Nanobody design against the molybdopterin synthase catalytic subunit

The target is the molybdopterin synthase catalytic subunit from an unclassified Hydrogenobaculum: MIPKVSIGVEFIAREEDILRAVPKEVGASLTFLGIARASKEDGDIVELFYEAHEPMALKIFHDIRLKAIKDFSLIDAYIYHKIGSVKVGEVSFFVLVLGSHRDEVYKGSRFIVDEVKKEAPIWKKEVFKDGSSKWVMGA

The starting nanobody, numbered sequentially along its chain: QVQLVESGGGLVQSGDSLRLSCTASGRISIFQVLGWYRQAPGKRRELVADIWGGGYTQYADSVKGRFTISRDNTKDTVYLQMNSLKPEDTAVYYCNAVNFPLKLDYWGKGTQVTVSS

Backbone model:
């Protein structure tokens, strides 16, 4: 069984493997990818280091997922987040939403992404080319 | 250095309500979790309720439905509304604030709540 919520150093499943086994009733999917980035103003950021309160993050992912499925009549949803080192350009956050039609998957995806960023106890440290680092408060 | 000061404790009768306040000397928005613990004589300190980042709350089973934790970031204050109090709720109540990445773990000195029959 492919886990619906997960937090770890690697994503526990790939989108393509999930989509290969979707129920016939699924008529739309939407994927959100959070990508580790650096702007010109961020200087020489080479990676982000993620930490979390993992038990609470999983509990919150679970609750957000169930609420989204109920409130938007989704067929299914998946919420994965990385911890540890994530290089600039790599994916750190994955949300896949499955529904009958596009309207609920747009609404469900937006809700899940916004709630995870608001509620989950996940924080990151910016790591610079010179080896220095700085915690950034907030998801 | 953040100091946490509890207030609102006292002696009340069974069935009464009481609201505890915990005021911080600094910004409470920097903490990932704010909570209330209690310790009765001869017992271990136990979690009563906590509130996480964006408002996610947890409650001990013994208080669920009777107590409500809340926060006001503009006043840097955490509240515990305690309804339908029972003699078993008698304890010293402590405020706690934790910032995980900065490894900050602050405690108040406590406020006594006594519930008579």

All structures and binding outcomes here are computed, with no measured affinities behind them.

Round 1 applies W52F+G54W to CDR2 of the starting design, our initial template, and is predicted to weaken binding greatly. Trp52 normally rests against the target's His53, Met56 and Pro121, while Gly54 grazes its Lys118 and Glu119. The variant cannot be placed reliably, so either the smaller ring at 52 or the added bulk at 54 could be responsible.

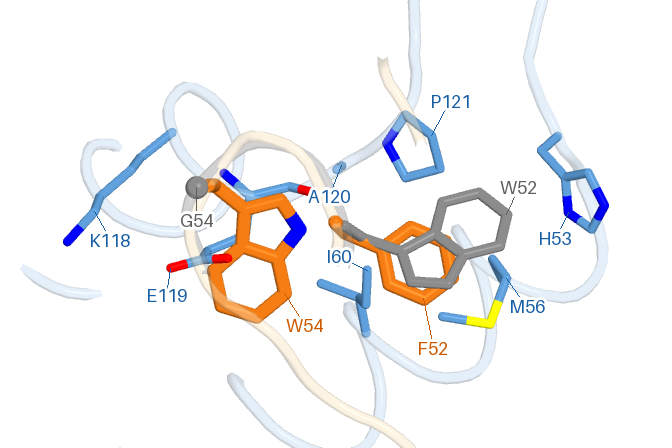
W52F+G54W overlaid on the template's pose, with old side chains gray, new ones orange and target residues, including His53, Met56 and Glu119, blue. These views use one predicted model apiece and draw its polar contacts as dashes; only those that persist from model to model count as bonds in the text.

In round 2, W52F+Q58N scores far below the template, again without a dependable pose. Gln58 lies against the target's Met56 and hydrogen-bonds to its Lys59, and asparagine may be too short to do so. Phenylalanine at 52 is common to both setbacks, which casts suspicion on it without isolating it.

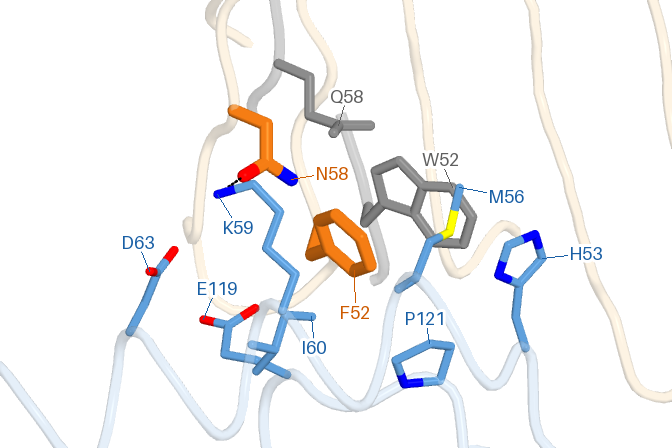
W52F+Q58N near the target's His53, Met56, Lys59 and Pro121.

With I30L+G55F in round 3, predicted affinity increases, and this becomes the template. In CDR1, Leu30 brushes the target's Met137 and Gly138, where isoleucine had no lasting contact. The backbones of Phe55 and Gly54 now hydrogen-bond to the target's Glu119, although Tyr56 loses touch with its Lys59. The gain may reflect a better-seated CDR2 more than the new ring itself.

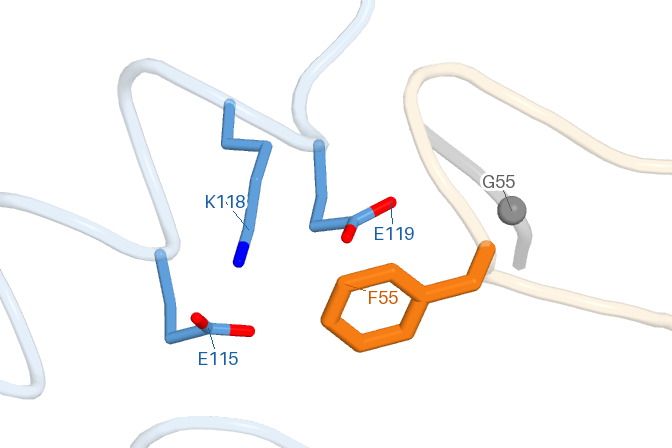
G55F beside the target's Glu115, Lys118 and Glu119.

Round 4, F55I+Y56N+L102F, is far inferior by the score and yields no trustworthy complex. The binder's Tyr56 had covered the target's Met56, Ile60, Asp63 and Glu119, hydrogen-bonding to both acids. Asparagine could hardly span that surface, though the changes to Phe55 and to Leu102, which meets the target's Met137, may also contribute.

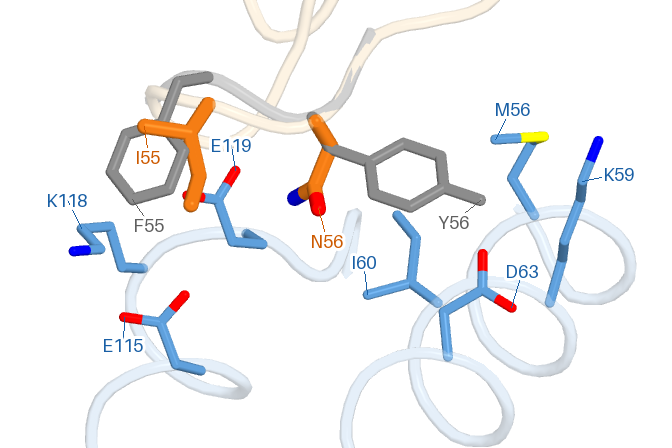
Y56N and F55I overlaid on the template's pose, near the target's Met56, Ile60, Asp63 and Glu119.

Round 5 brings G54P+F55I+N99D, and predicted affinity decreases sharply. The pose is uncertain, but proline has no amide hydrogen and so could not donate the backbone bond from Gly54 to the target's Glu119. Isoleucine may also constrain this turn, and Asp99 adds a charge where asparagine skimmed the target's Met137.

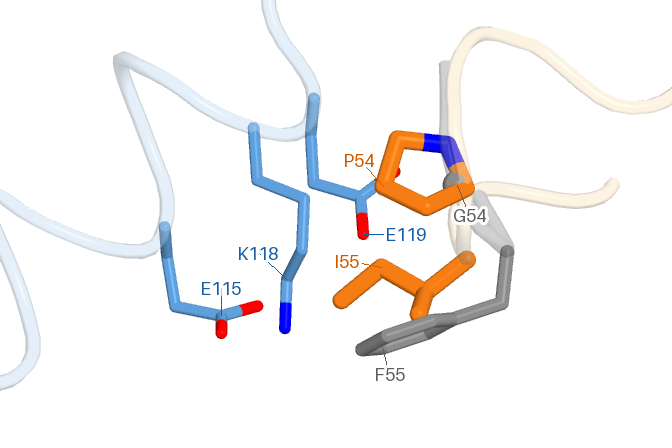
G54P and F55I overlaid on the template's pose, by the target's Lys118 and Glu119.

F55Y+F100H, in round 6, is predicted to weaken binding substantially. Tyr55 gains a hydrogen bond to the target's Glu115 and leans on Glu119, but positions 55 and 56 both lose their backbone bonds to Glu119. In CDR3, His100 keeps the target's Trp123 but lacks the contact Phe100 had with its His53. The new bond apparently cannot repay these losses.

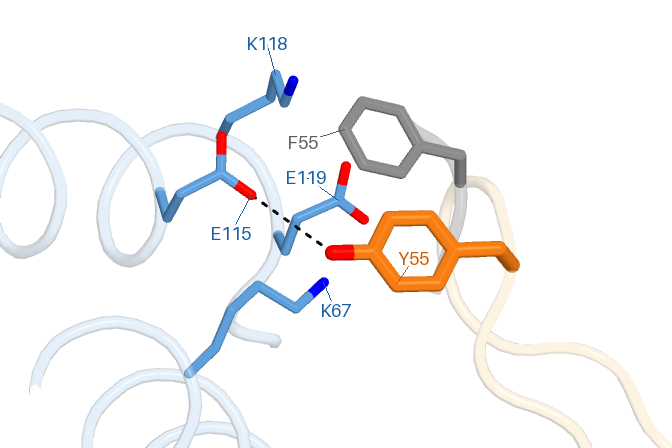
F55Y among the target's Lys67, Glu115, Lys118 and Glu119.

Round 7 tries G54I+F100Y+P101S, which scores well below the template and has no credible placement. Pro101 had nestled against the target's Trp123, Trp135 and Met137, and serine offers less nonpolar surface and less rigidity. That is one possible cause, alongside a branched residue in the CDR2 turn and an extra hydroxyl at 100.

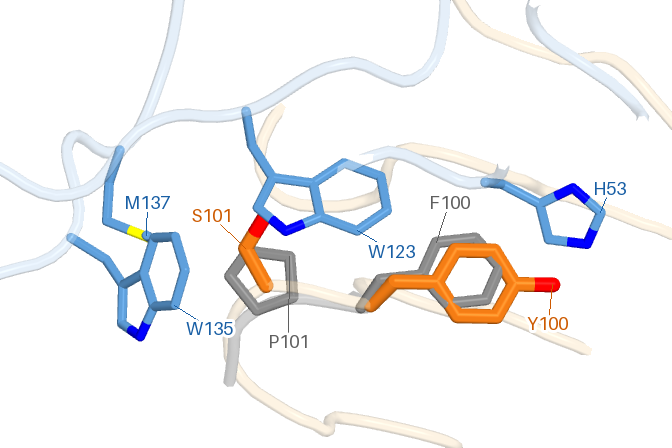
P101S and F100Y overlaid on the template's pose, facing the target's His53, Trp123, Trp135 and Met137.

In round 8, F55S+K103R+L104E is predicted to strengthen binding, and all three changes carry forward. Ser55 keeps the backbone bond to the target's Glu119 and adds another through its hydroxyl, so a ring is dispensable here. Arg103 forms a salt bridge with the target's Glu51, where lysine had no regular partner, and position 104 stays off the interface. Either new interaction could explain the gain.

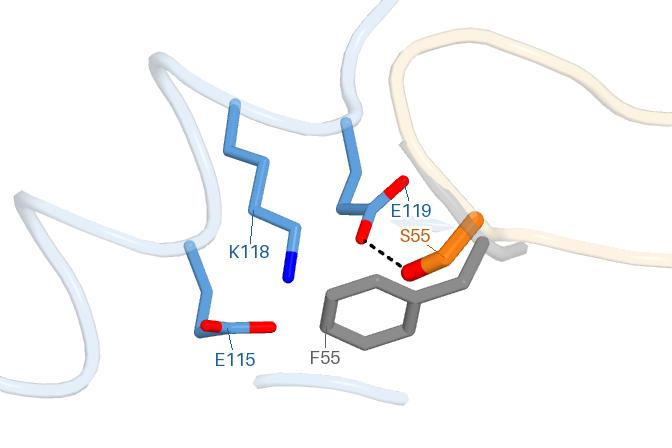
F55S next to the target's Glu115, Lys118 and Glu119.

V33R+G54Q, in round 9, is superior by the score and becomes the template. Gln54 gives up glycine's main-chain bond with the target's Lys118 but lies against that residue instead, while keeping its backbone bond to Glu119. Position 54 can therefore accept a flexible side chain. Neither valine nor arginine at 33 holds a contact with the target, so any effect there is unexplained.

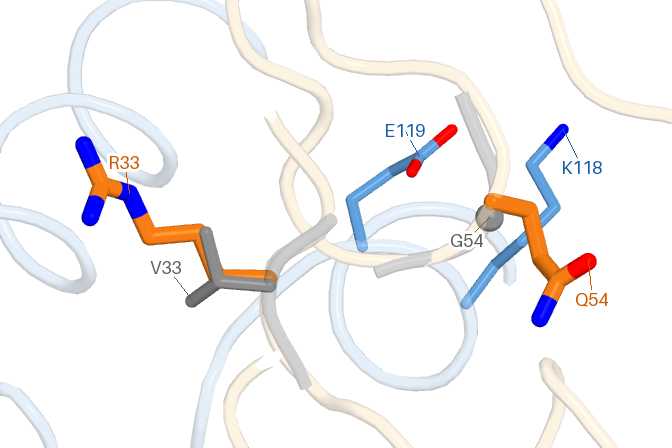
G54Q and V33R, shown with the target's Lys118 and Glu119.

Round 10 introduces Q32E+F100G, and predicted affinity decreases steeply. Glu32 still meets the target's Trp123, as glutamine did, but Gly100 abandons its His53 and Trp123 and only grazes Glu51. Over in CDR2, Tyr56 and Gln58 lose their hydrogen bonds. The Phe100 ring may help steady the whole interface, though the new charge at 32 could share the blame.

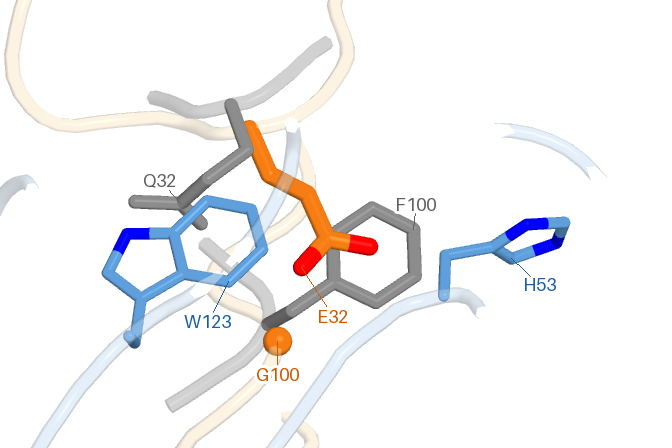
Q32E+F100G near the target's His53 and Trp123.

Q54R+S55R scores far below the template in round 11. Arg54 keeps the backbone bond to the target's Glu119 but leaves Lys118, and Arg55 replaces serine's hydrogen bonds with salt bridges to Glu115 and Glu119. Meanwhile Tyr56 loses the target's Met56 and its bond to Asp63, and Leu30 comes away from Met137. Matching charges seems to cost the fit of the surrounding residues.

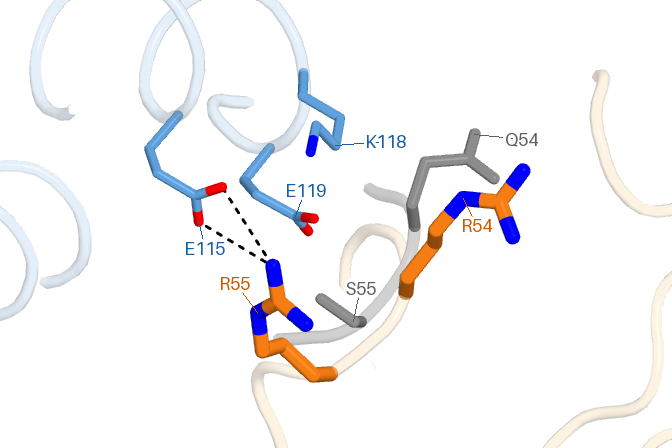
Q54R+S55R facing the target's Glu115, Lys118 and Glu119.

Round 12, Y56Q+N99S, is predicted to weaken binding severely and leaves the pose unresolved. Asn99 had only a glancing contact with the target's Met137, so the removal of Tyr56 is the likelier cause. As in round 4, an amide is probably a poor substitute for a ring lying over the target's Met56 and Ile60.

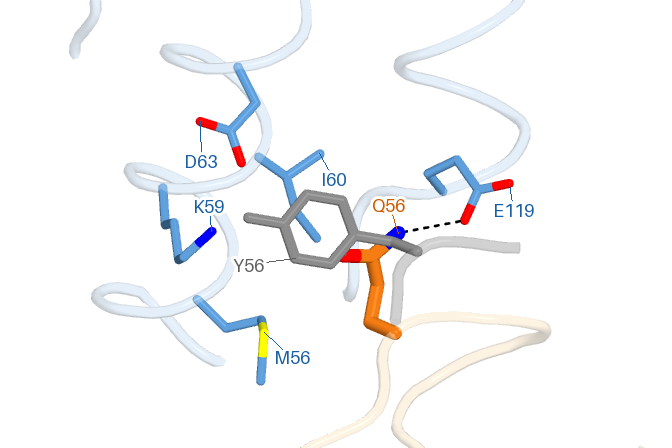
Y56Q near the target's Met56, Ile60, Asp63 and Glu119.

For W52Q+Q58W in round 13, the result is greatly inferior by the score. The nanobody shifts: Gln52 meets the target's Met56, Lys59 and Ile60, leaving His53 and Pro121, while Trp58 touches Lys59 without glutamine's hydrogen bond. Arg33 and Tyr56 find new partners, but Leu30, Gln54 and Tyr56 all lose old ones. This suggests that Trp52 and Gln58, singly or together, set the binder's position.

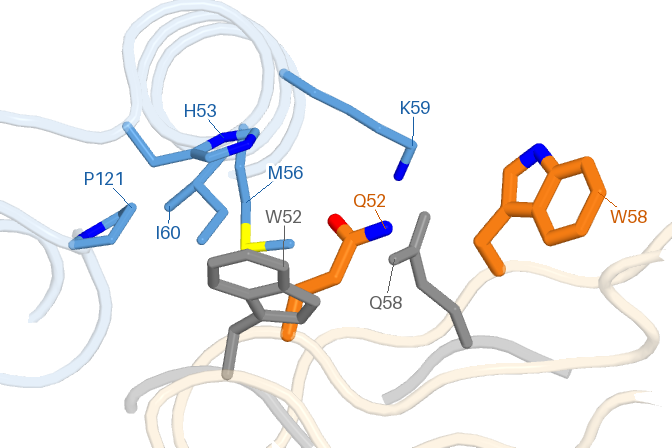
W52Q+Q58W with the target's His53, Met56, Lys59, Ile60 and Pro121.

With Y56F+Q58F in round 14, predicted affinity decreases. Phe56 stays against the target's Ile60, Asp63 and Glu119 and reaches Ile64, but loses Met56 and both hydrogen bonds. Phe58 touches the target's Met56 and Lys59 without bonding to the lysine. The drop is milder than in the rounds with an amide at 56, consistent with the ring doing part of the work and polar groups the rest.

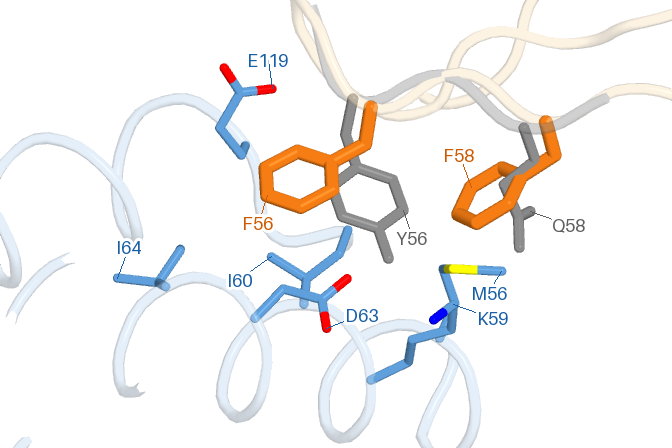
Y56F+Q58F along the target's Met56, Lys59, Ile60 and Asp63.

Round 15, L30D+S55R, scores below the template. Asp30 has only a faint contact with the target's Met137, whose nonpolar side chain should suit leucine better. Arg55 again pairs with the target's Glu115 and Glu119, but sits close to the positive Lys118, and Gln54 loses that lysine. Tyr56 gives up the same contacts as in round 11, pointing to Arg55 as the common disturbance.

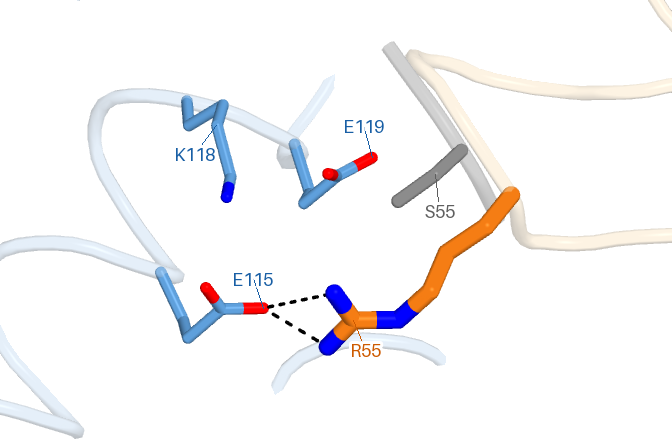
S55R beside the target's Glu115, Lys118 and Glu119.

In round 16, L30Q+G53H+P101I is predicted to weaken binding considerably. Ile101 preserves proline's contacts with the target's Trp123 and Trp135, but Gln30 only skims Met137. The binder's new His53 presses on the target's Glu119 and Pro121 and bonds to the Ala120 backbone, where glycine made only light contact. The pose moves, costing Gln54 its bond to Glu119 and Leu102 its contact with Met137, perhaps because position 53 has little room.

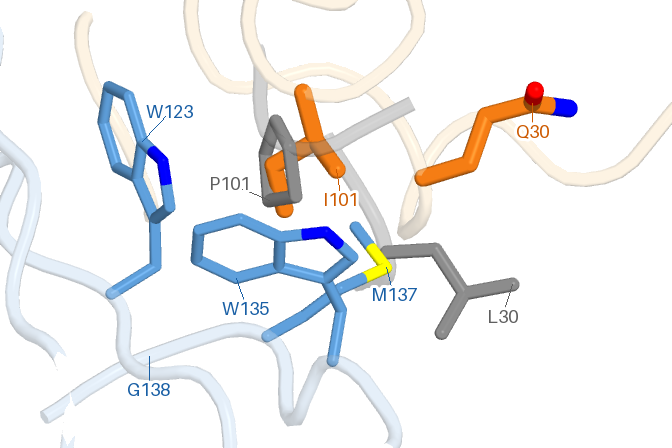
P101I and L30Q near the target's Trp123, Trp135, Met137 and Gly138.

The best design is the round 9 template, carrying I30L+V33R+G54Q+G55S+K103R+L104E. It scores far above the start and has a confidently predicted interface, although the Arg103 salt bridge from round 8 is not among its contacts.

Its sequence is: QVQLVESGGGLVQSGDSLRLSCTASGRISLFQRLGWYRQAPGKRRELVADIWGQSYTQYADSVKGRFTISRDNTKDTVYLQMNSLKPEDTAVYYCNAVNFPLREDYWGKGTQVTVSS

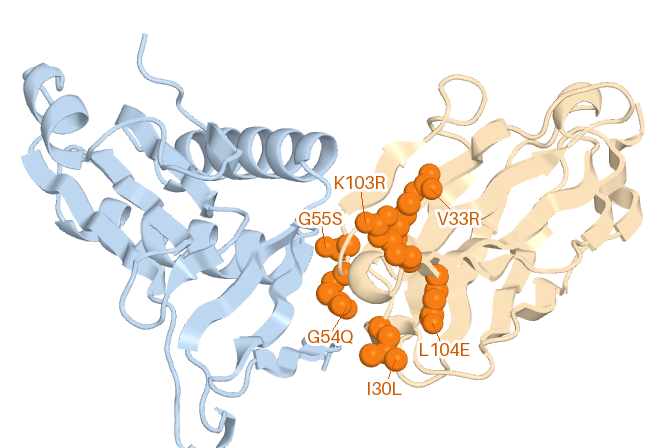
The final complex, with the target pale blue, the binder pale orange and side chains that differ from the start as orange spheres.

For this target, the predictions favor an aromatic core with well-placed hydrogen bonds around it. In CDR2, that means Trp52 against the target's His53, Met56 and Pro121, Tyr56 across its Met56 and Ile60 with a bond to Asp63, and Gln58 reaching its Lys59. The intervening turn does best with glycine at 53, a flexible neutral glutamine at 54 and a small hydroxyl-bearing serine at 55, with the backbone from 54 to 56 bonded to the target's Glu119. The target's Trp123, Trp135 and Met137 call for mostly nonpolar partners, supplied by Phe100, Pro101, Leu102 and Leu30, with Gln32 alongside Trp123.

The predictions argue against shrinking the rings at 52, 56 or 100, removing the hydrogen-bonding groups at 56 and 58, making position 30 polar, or putting proline or beta-branched residues in the CDR2 turn. They also disfavor arginine at 55, despite the acids nearby. Since every round combines changes, these preferences are inferences, firmest where the same pattern recurs.